Researcher: The target is an EthD domain-containing protein from Sphingomonas, and the binder is a nanobody; each chain is numbered sequentially from its first residue.

Target sequence: MTIAFAVPRGRTAGNLAPPPPFEQRIVPPAAPGRGQIMVKFTILLKRKPSLTHDQFVEHHRNIHADLFMSVAVVKATVRRYVQQHALPVELPGMPPVKYDGVTELWFDDVEALERCFSDSEYLQRIRPDEESFLDLHGCDFIVSRENVVKA

Starting design: EVQLVESGGGLVQAGDSLRLSCTASGRDSGFLIMAWFRQAPGKEREFVSVINRFFWSTDYADSVRGRFSISADSAKNTVYLQMNSLKPEDTAVYYCAVSSSLRSKGYPRESRYQHWGQGTQVTVSS

Predicted starting complex, target first:
Amino acid sequence: MTIAFAVPRGRTAGNLAPPPPFEQRIVPPAAPGRGQIMVKFTILLKRKPSLTHDQFVEHHRNIHADLFMSVAVVKATVRRYVQQHALPVELPGMPPVKYDGVTELWFDDVEALERCFSDSEYLQRIRPDEESFLDLHGCDFIVSRENVVKA
Amino acid sequence: EVQLVESGGGLVQAGDSLRLSCTASGRDSGFLIMAWFRQAPGKEREFVSVINRFFWSTDYADSVRGRFSISADSAKNTVYLQMNSLKPEDTAVYYCAVSSSLRSKGYPRESRYQHWGQGTQVTVSS
């Protein structure tokens, strides 16, 4: 019985009462694997044309990450957050890199993803920062489930 | 409670431009899907345009595509409808509507939207 998931969903449709408090309120990390219904939101990031790649990385890593993690709905819904930043590496035959980075976010389900990104604090605080350093129309998005082949 | 306030309607000449605004306020007013509908006298309310603020994407009814442009200002929680090359058949009450669900398409359907503004009149004289 997981700490955060001690209450199965049953007959109380629409009642979203939180699970009972636990002594430490510890939610086990979501582990990838069979039977897990985690969803992953992947964002392929393109920087604003006015920024260099290094300026983008500095902002994303140091300013945006702290802001993102400071918002209550993010703390409540995002189970894992990973940033990737493109390296200046050219391999033979590899096409030029199209993106500056990748954001990976893990949620319990699509409903949690929707709740995070439709939250008014998110939209008032985080979204304007995203608009300040990203070419929003150049970003691409995937909502997916992982299949871990080799850990 | 959610409140949607439209503004920017008025009387203009055919060929003119007009910009409508819709500002969402109140508890839980952060909506990802914001749309414009319109209702001409004696007609059913029809879809005009939608912006998906999650993916930064837009869509339009065929009758306005290329003439109207929808945009948003996230800091002001406001959506705009820029209406260019207005025609007398664009005469209608324009309504702002919002939804927080990304689960399915069907954005032209009124039943997808939980909250509606009171509307703003646009009149285009020939």

Modeller: Nobody has measured binding here: the structures and the effects of every substitution are computed by a structure prediction model.

Researcher: Trial 1 combines three CDR2 substitutions: Phe54Leu, Trp56Gly and Ser57Thr. Two aromatic rings go, and Ser57 gains a methyl group. What happens?

Modeller: The set is a predicted loss, so the starting sequence remains the working design. The model settles on no reliable placement of the nanobody before or after, so the contacts can't explain the result. Nor can the loss be assigned to any one of the three.

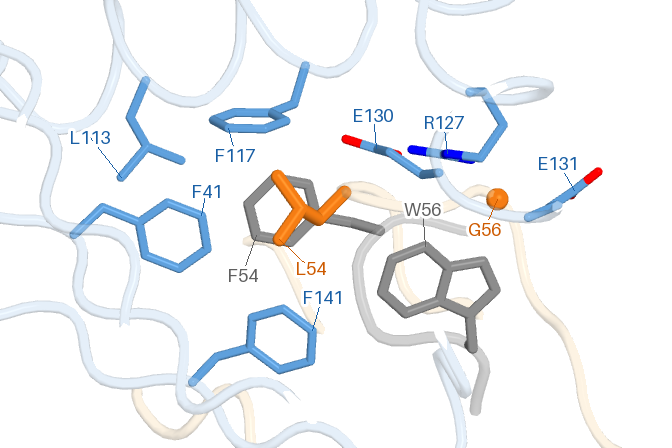
Close-up of Phe54Leu and Trp56Gly, with old side chains gray, new ones orange and target residues, including Phe41, Phe117 and Arg127, blue. In every panel, a dashed line is a polar contact in that particular model; the text goes by what most predictions agree on, which may be fewer bonds.

Researcher: Trial 2 is a single CDR3 substitution, Leu102Asn, which puts a polar amide where a hydrophobic side chain was. How does it fare?

Modeller: Predicted affinity decreases, and Leu102 stays. Because this is the only change, the effect belongs to position 102. The loss of hydrophobic surface is a plausible reason, but with neither pose dependable, no contact confirms it.

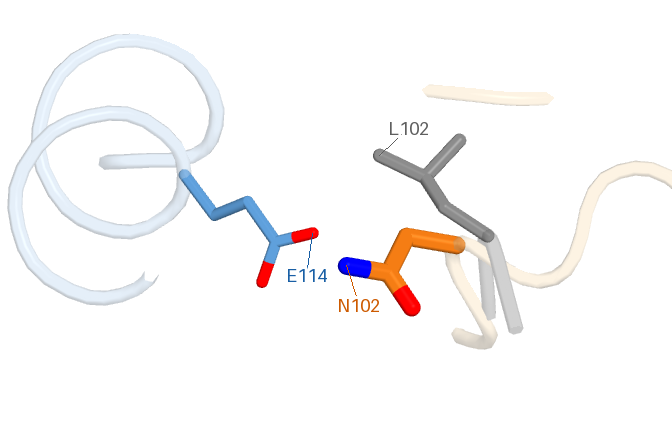
Close-up of Leu102Asn, with the old binder laid onto the new pose and target residue Glu114 drawn.

Researcher: Trial 3 joins Phe54Tyr and Trp56Ala in CDR2 with Ser100Asn in CDR3. Tyrosine keeps the ring and adds a hydroxyl, alanine removes the indole, and asparagine is a larger polar residue than serine. What is the effect?

Modeller: Together they are predicted to destabilize the complex, and none is carried forward. The binding pose is still unsettled, so there is no sound way to say which of the three is responsible.

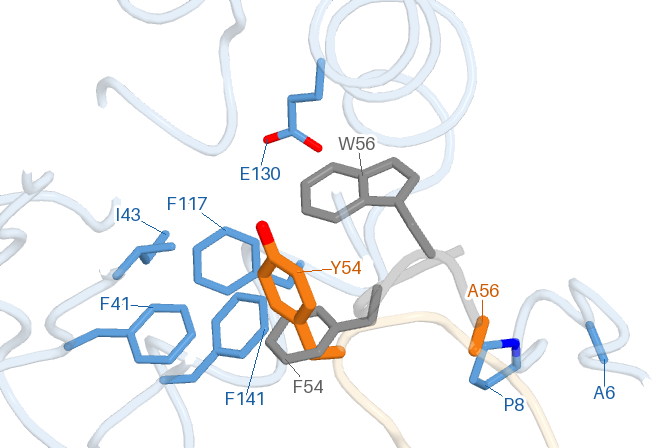
Close-up of Phe54Tyr and Trp56Ala, with target residues including Phe41, Phe117 and Phe141.

Researcher: Trial 4 is Arg53Lys alone, in CDR2. The positive charge stays but the head group changes. Does that matter?

Modeller: It is predicted to be damaging, so Arg53 remains in the working design. Keeping the charge is evidently not enough in the model. Why lysine does worse is unclear, since neither version has a trustworthy interface to inspect.

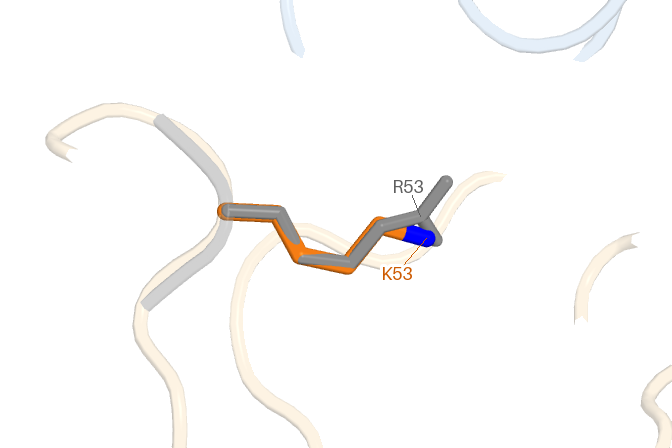
Close-up of Arg53Lys, with the old binder laid onto the new pose and no target residue close enough to be drawn.

Researcher: Trial 5 puts Arg53Lys with Leu32Gly in CDR1 and Arg103Glu in CDR3. Leu32 loses its whole side chain, and position 103 goes from positive to negative. What is the outcome?

Modeller: Another predicted loss, and all three are dropped. Arg53Lys is already unfavorable by itself, so it may account for some of this. The shares of Leu32Gly and Arg103Glu can't be separated, and the uncertain pose offers no help.

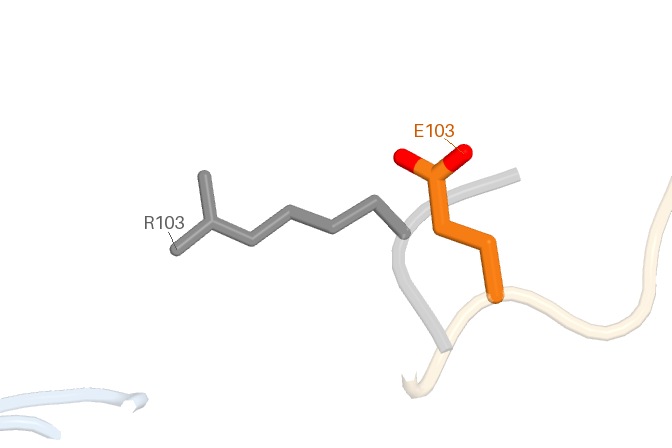
Close-up of Arg103Glu, with the old binder laid onto the new pose and no target residue close enough to be drawn.

Researcher: Trial 6 changes CDR1 twice, Gly30Ser and Phe31Leu, and CDR2 once, Phe54Tyr. What does the model make of it?

Modeller: Predicted affinity decreases, and the working design is unchanged. Phe54Tyr has now been in two losing sets, though always with partners, so it is under suspicion rather than shown to be at fault. The contacts remain too uncertain to interpret.

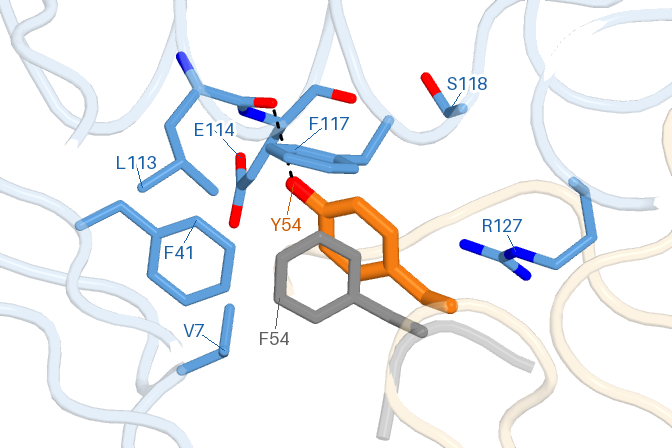
Close-up of Phe54Tyr, with target residues including Phe41, Glu114, Phe117 and Arg127.

Researcher: Trial 7 brings Gly30Ile and Leu32Ile in CDR1 together with Trp56Gln in CDR2. That is a bulky residue for glycine, a change of shape at 32 and a polar residue for tryptophan. What follows?

Modeller: The combination is predicted to destabilize the complex, and nothing is kept. No single change can be blamed, and the model still gives no firm interface from which to draw a reason.

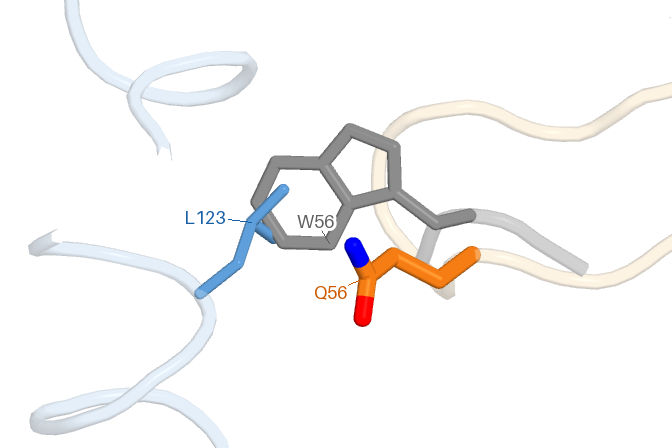
Close-up of Trp56Gln, with the old binder laid onto the new pose and target residue Leu123 drawn.

Researcher: Trial 8 returns to CDR2 position 53 with Arg53Trp alone, a large aromatic in place of a positive charge. Is the effect different from lysine's?

Modeller: Yes, it is predicted to be tolerated, with affinity about level. It offers no improvement, so Arg53 stays. Lysine keeps the charge and loses, while tryptophan drops it and holds even, so positive charge does not seem to be what this position needs.

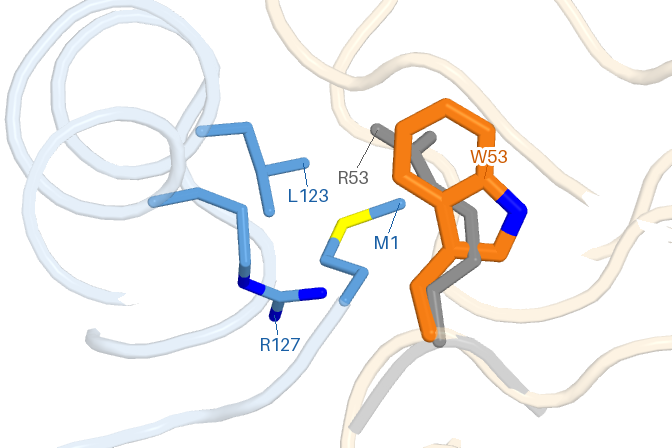
Close-up of Arg53Trp, with target residues Met1, Leu123 and Arg127.

Researcher: Trial 9 is Gly30Leu alone, placing a hydrophobic side chain on a bare CDR1 position. What is the result?

Modeller: A predicted loss, and Gly30 is retained. Added bulk or reduced backbone flexibility could be the cause, but the poses are too uncertain to choose between them.

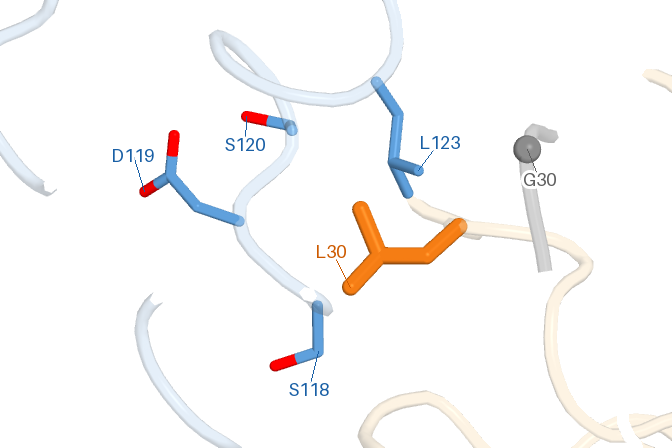
Close-up of Gly30Leu, with the old binder laid onto the new pose and target residues Ser118, Asp119, Ser120 and Leu123.

Researcher: Trial 10 combines Met34Ala in CDR1 with Arg53Gln and Trp56Gly in CDR2. Two large side chains shrink, and a charged one becomes neutral. How does it do?

Modeller: The set is predicted to be advantageous, and all three substitutions enter the working design. The model now commits to a binding pose, in which the backbone of Gln53 hydrogen-bonds target Arg127. Ala34 and Gly56 make no steady contact with the target. Removing bulk may help the loops settle, but the three changes are not separated.

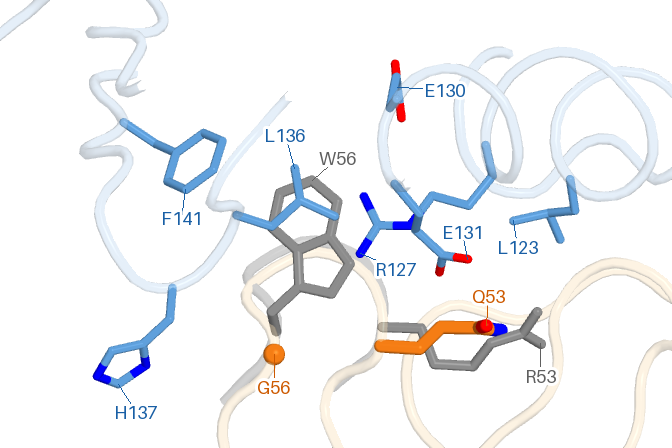
Close-up of Arg53Gln and Trp56Gly, with target residues including Leu123, Arg127, His137 and Phe141.

Researcher: Trial 11 is Ser101Met in CDR3, a small hydroxyl residue replaced by a longer hydrophobic one. What changes?

Modeller: Predicted affinity decreases, and Ser101 stays. In the working design Ser101 hydrogen-bonds target Glu114. Methionine has no hydroxyl with which to replace that bond, which probably contributes to the loss. The variant's own pose is unreliable.

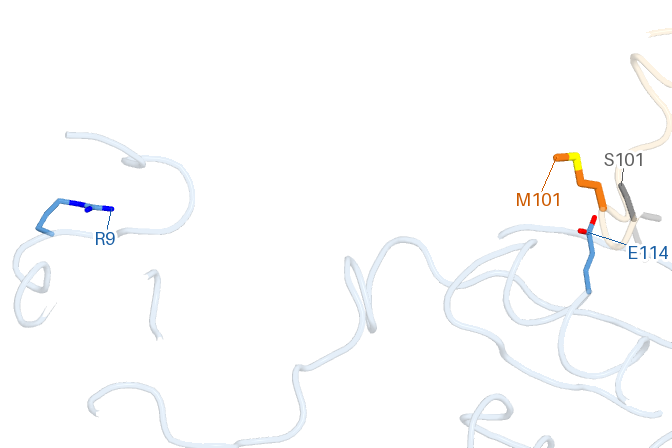
Close-up of Ser101Met, with target residues Arg9 and Glu114.

Researcher: Trial 12 takes Gln53Met and Phe55Met in CDR2 with Ser100Gln in CDR3. What is the verdict?

Modeller: It is a predicted loss, and none of the three is adopted. Beforehand, Phe55 packs against target Phe141, Ser100 lightly brushes Glu114 and Ser118, and the Gln53 backbone bonds Arg127. Afterwards no dependable pose remains. Methionine is hydrophobic but lacks phenylalanine's aromatic ring, a possible factor at 55, though the trial doesn't isolate it.

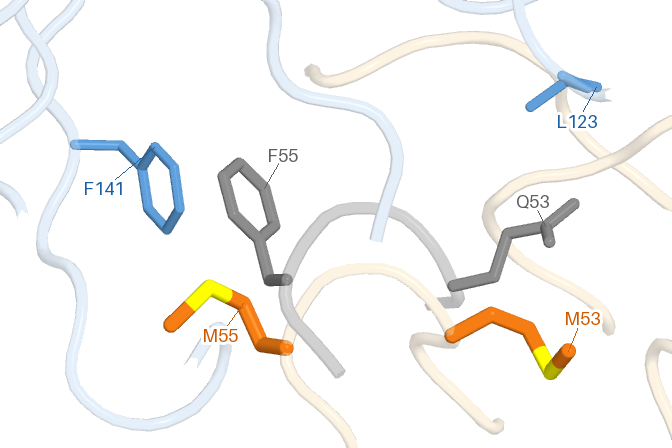
Close-up of Gln53Met and Phe55Met, with target residues Leu123 and Phe141.

Researcher: Trial 13 pairs Ser29Tyr in CDR1 with two acidic residues in CDR3, Ser101Asp and Arg103Glu. How does the complex respond?

Modeller: This is predicted to be severely damaging, and the working design stands. Ser101 hydrogen-bonds Glu114 and Arg103 lies at the edge of the same residue, while Ser29 only grazes Ser120. Two new negative charges near the acidic Glu114 would be expected to repel it, though Ser29Tyr may also play a part.

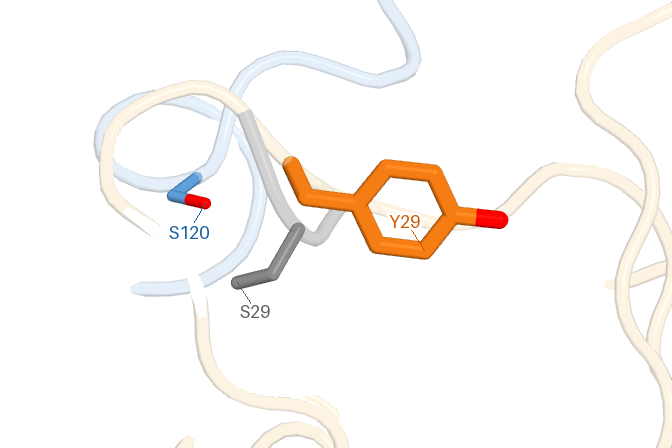
Close-up of Ser29Tyr, with the variant laid onto the earlier design's pose and target residue Ser120 drawn.

Researcher: Trial 14 has Ser29Gly and Phe31Asn in CDR1 and Phe54Leu in CDR2. What does that do?

Modeller: The trio is predicted to destabilize the complex, and it is set aside. Phe54 had been packing on target Phe41, Phe117 and Phe141, with its backbone bonded to Arg127. Ser29 and Phe31 made only marginal contacts, the latter with Ser118 and Leu123. The variant has no reliable pose, and the loss can't be pinned on one substitution.

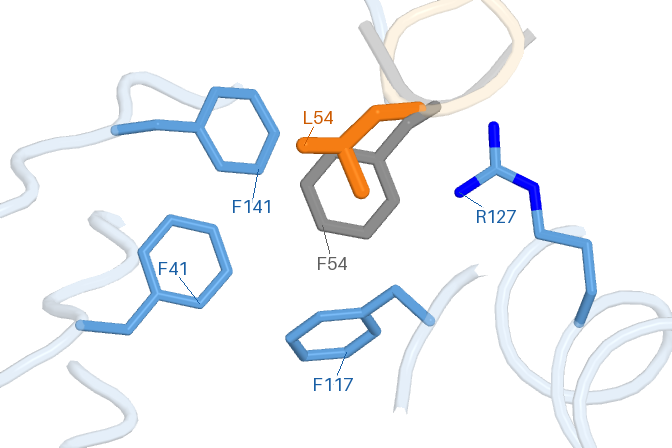
Close-up of Phe54Leu, with the variant laid onto the earlier design's pose and target residues Phe41, Phe117, Arg127 and Phe141.

Researcher: Trial 15 tests Phe54Leu alone in the working design. What does the model say?

Modeller: Alone, it is a predicted gain, and Leu54 is carried forward. Leu54 still packs on Phe117 and keeps its backbone bond to Arg127, but gives up Phe41 and Phe141. The pose shifts, and neighboring Phe55 now reaches Ile43 and Cys139. The smaller side chain may make room for that shift.

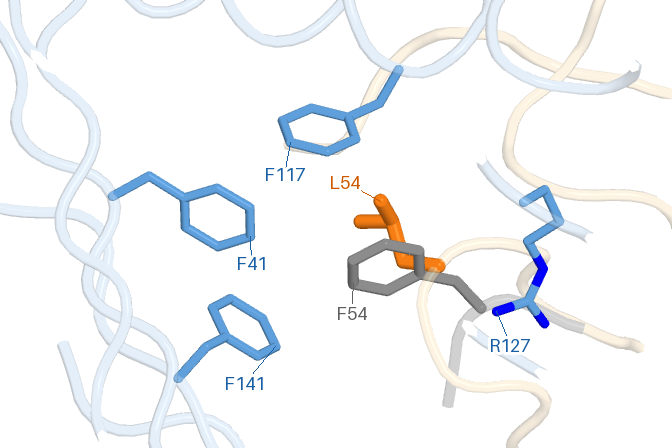
Close-up of Phe54Leu, with target residues Phe41, Phe117, Arg127 and Phe141.

Researcher: Trial 16 combines Ile33Glu in CDR1 with Leu102His and Tyr107Phe in CDR3. What is the effect?

Modeller: Predicted affinity falls sharply, and all three are rejected. Leu102 both packs on target Glu114 and hydrogen-bonds it through its backbone, whereas Ile33 and Tyr107 have no steady contact. Histidine, being more polar, may pack less well at 102, in keeping with the loss from Leu102Asn. A new charge at 33 could also be harmful.

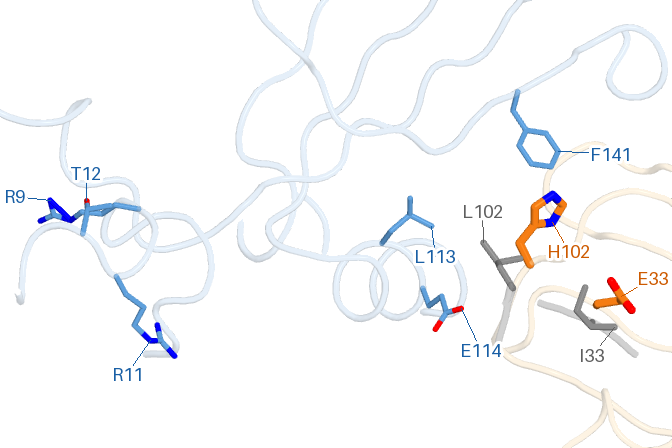
Close-up of Ile33Glu and Leu102His, with target residues including Arg9, Glu114 and Phe141.

Researcher: Trial 17 puts Leu32Ile in CDR1 with Gly56Val in CDR2 and Pro108His in CDR3. Where does that lead?

Modeller: To a large predicted gain, and all three join the working design. Ile32 keeps leucine's contacts with Glu114, Phe117 and Ser118, and His108, like Pro108, has no steady one. The clearest local change is at 56: glycine only skimmed Arg127 and His137, while valine packs on Leu136, His137 and Phe141. That added hydrophobic contact probably helps, but it isn't tested alone. The pose also shifts. Leu54 regains Phe41 but loses its backbone bond to Arg127, Phe55 trades Ile43 and Cys139 for Val143, and Ser100 hydrogen-bonds Ser118.

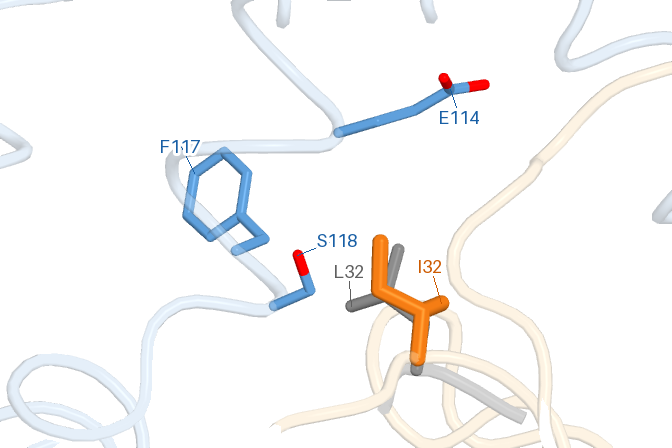
Close-up of Leu32Ile, with target residues Glu114, Phe117 and Ser118.

Researcher: Which design is best overall, then?

Modeller: The one from trial 17, a large predicted gain over the start. It carries Leu32Ile, Met34Ala, Arg53Gln, Phe54Leu, Trp56Val and Pro108His, and its modelled interface is confident.

Final design: EVQLVESGGGLVQAGDSLRLSCTASGRDSGFIIAAWFRQAPGKEREFVSVINQLFVSTDYADSVRGRFSISADSAKNTVYLQMNSLKPEDTAVYYCAVSSSLRSKGYHRESRYQHWGQGTQVTVSS

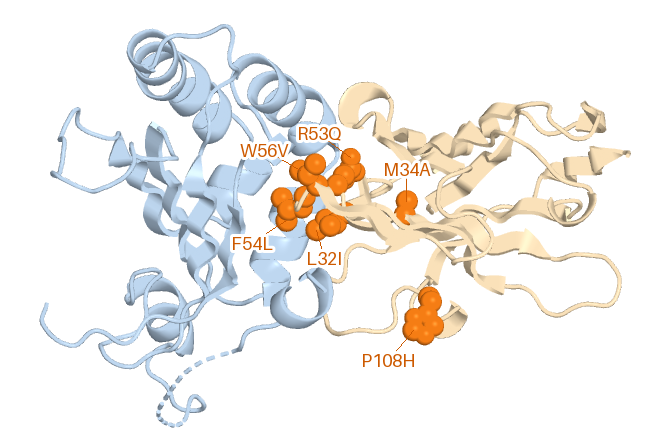
The whole final complex, with the target pale blue, the nanobody pale orange and the side chains that differ from the start shown as orange spheres.

Researcher: What does this target want from a binder?

Modeller: The predictions favor a compact hydrophobic CDR2 against the target's greasy patch. Leu54 packs on Phe41 and Phe117, Phe55 on Phe41, Phe141 and Val143, and Val56 on Leu136, His137 and Phe141. At 54, leucine beats phenylalanine when tested alone in the settled pose, though it also appears in two losing sets. At 55, keep the aromatic ring; the case against methionine comes only from a combination. At 56, medium hydrophobic bulk looks best, with the same caution.

Researcher: And the rest of the interface?

Modeller: Position 53 works through its backbone, bonding Arg127. Glutamine belongs to a winning set, while lysine loses alone. In CDR1, Ile32 supplies hydrophobic contact with Glu114, Phe117 and Ser118, but isoleucine also appears in a losing set, so its advantage over leucine is unproven. Gly30 is best left bare: leucine loses there alone, and serine and isoleucine lose in company.

In CDR3, small polar residues suit 100 and 101. Ser100 bonds Ser118, and replacing Ser101 with methionine is a predicted loss. Position 102 wants leucine, which packs on Glu114 and bonds it through its backbone; asparagine loses alone and histidine in a set. Framework Ser74 also helps, its side chain bonding the backbone of Leu123, so it is worth keeping.

Above all, the predictions advise against adding acidic residues near Glu114. Both sets containing Arg103Glu lose, and the one that also has Ser101Asp loses heavily, though neither isolates the charge.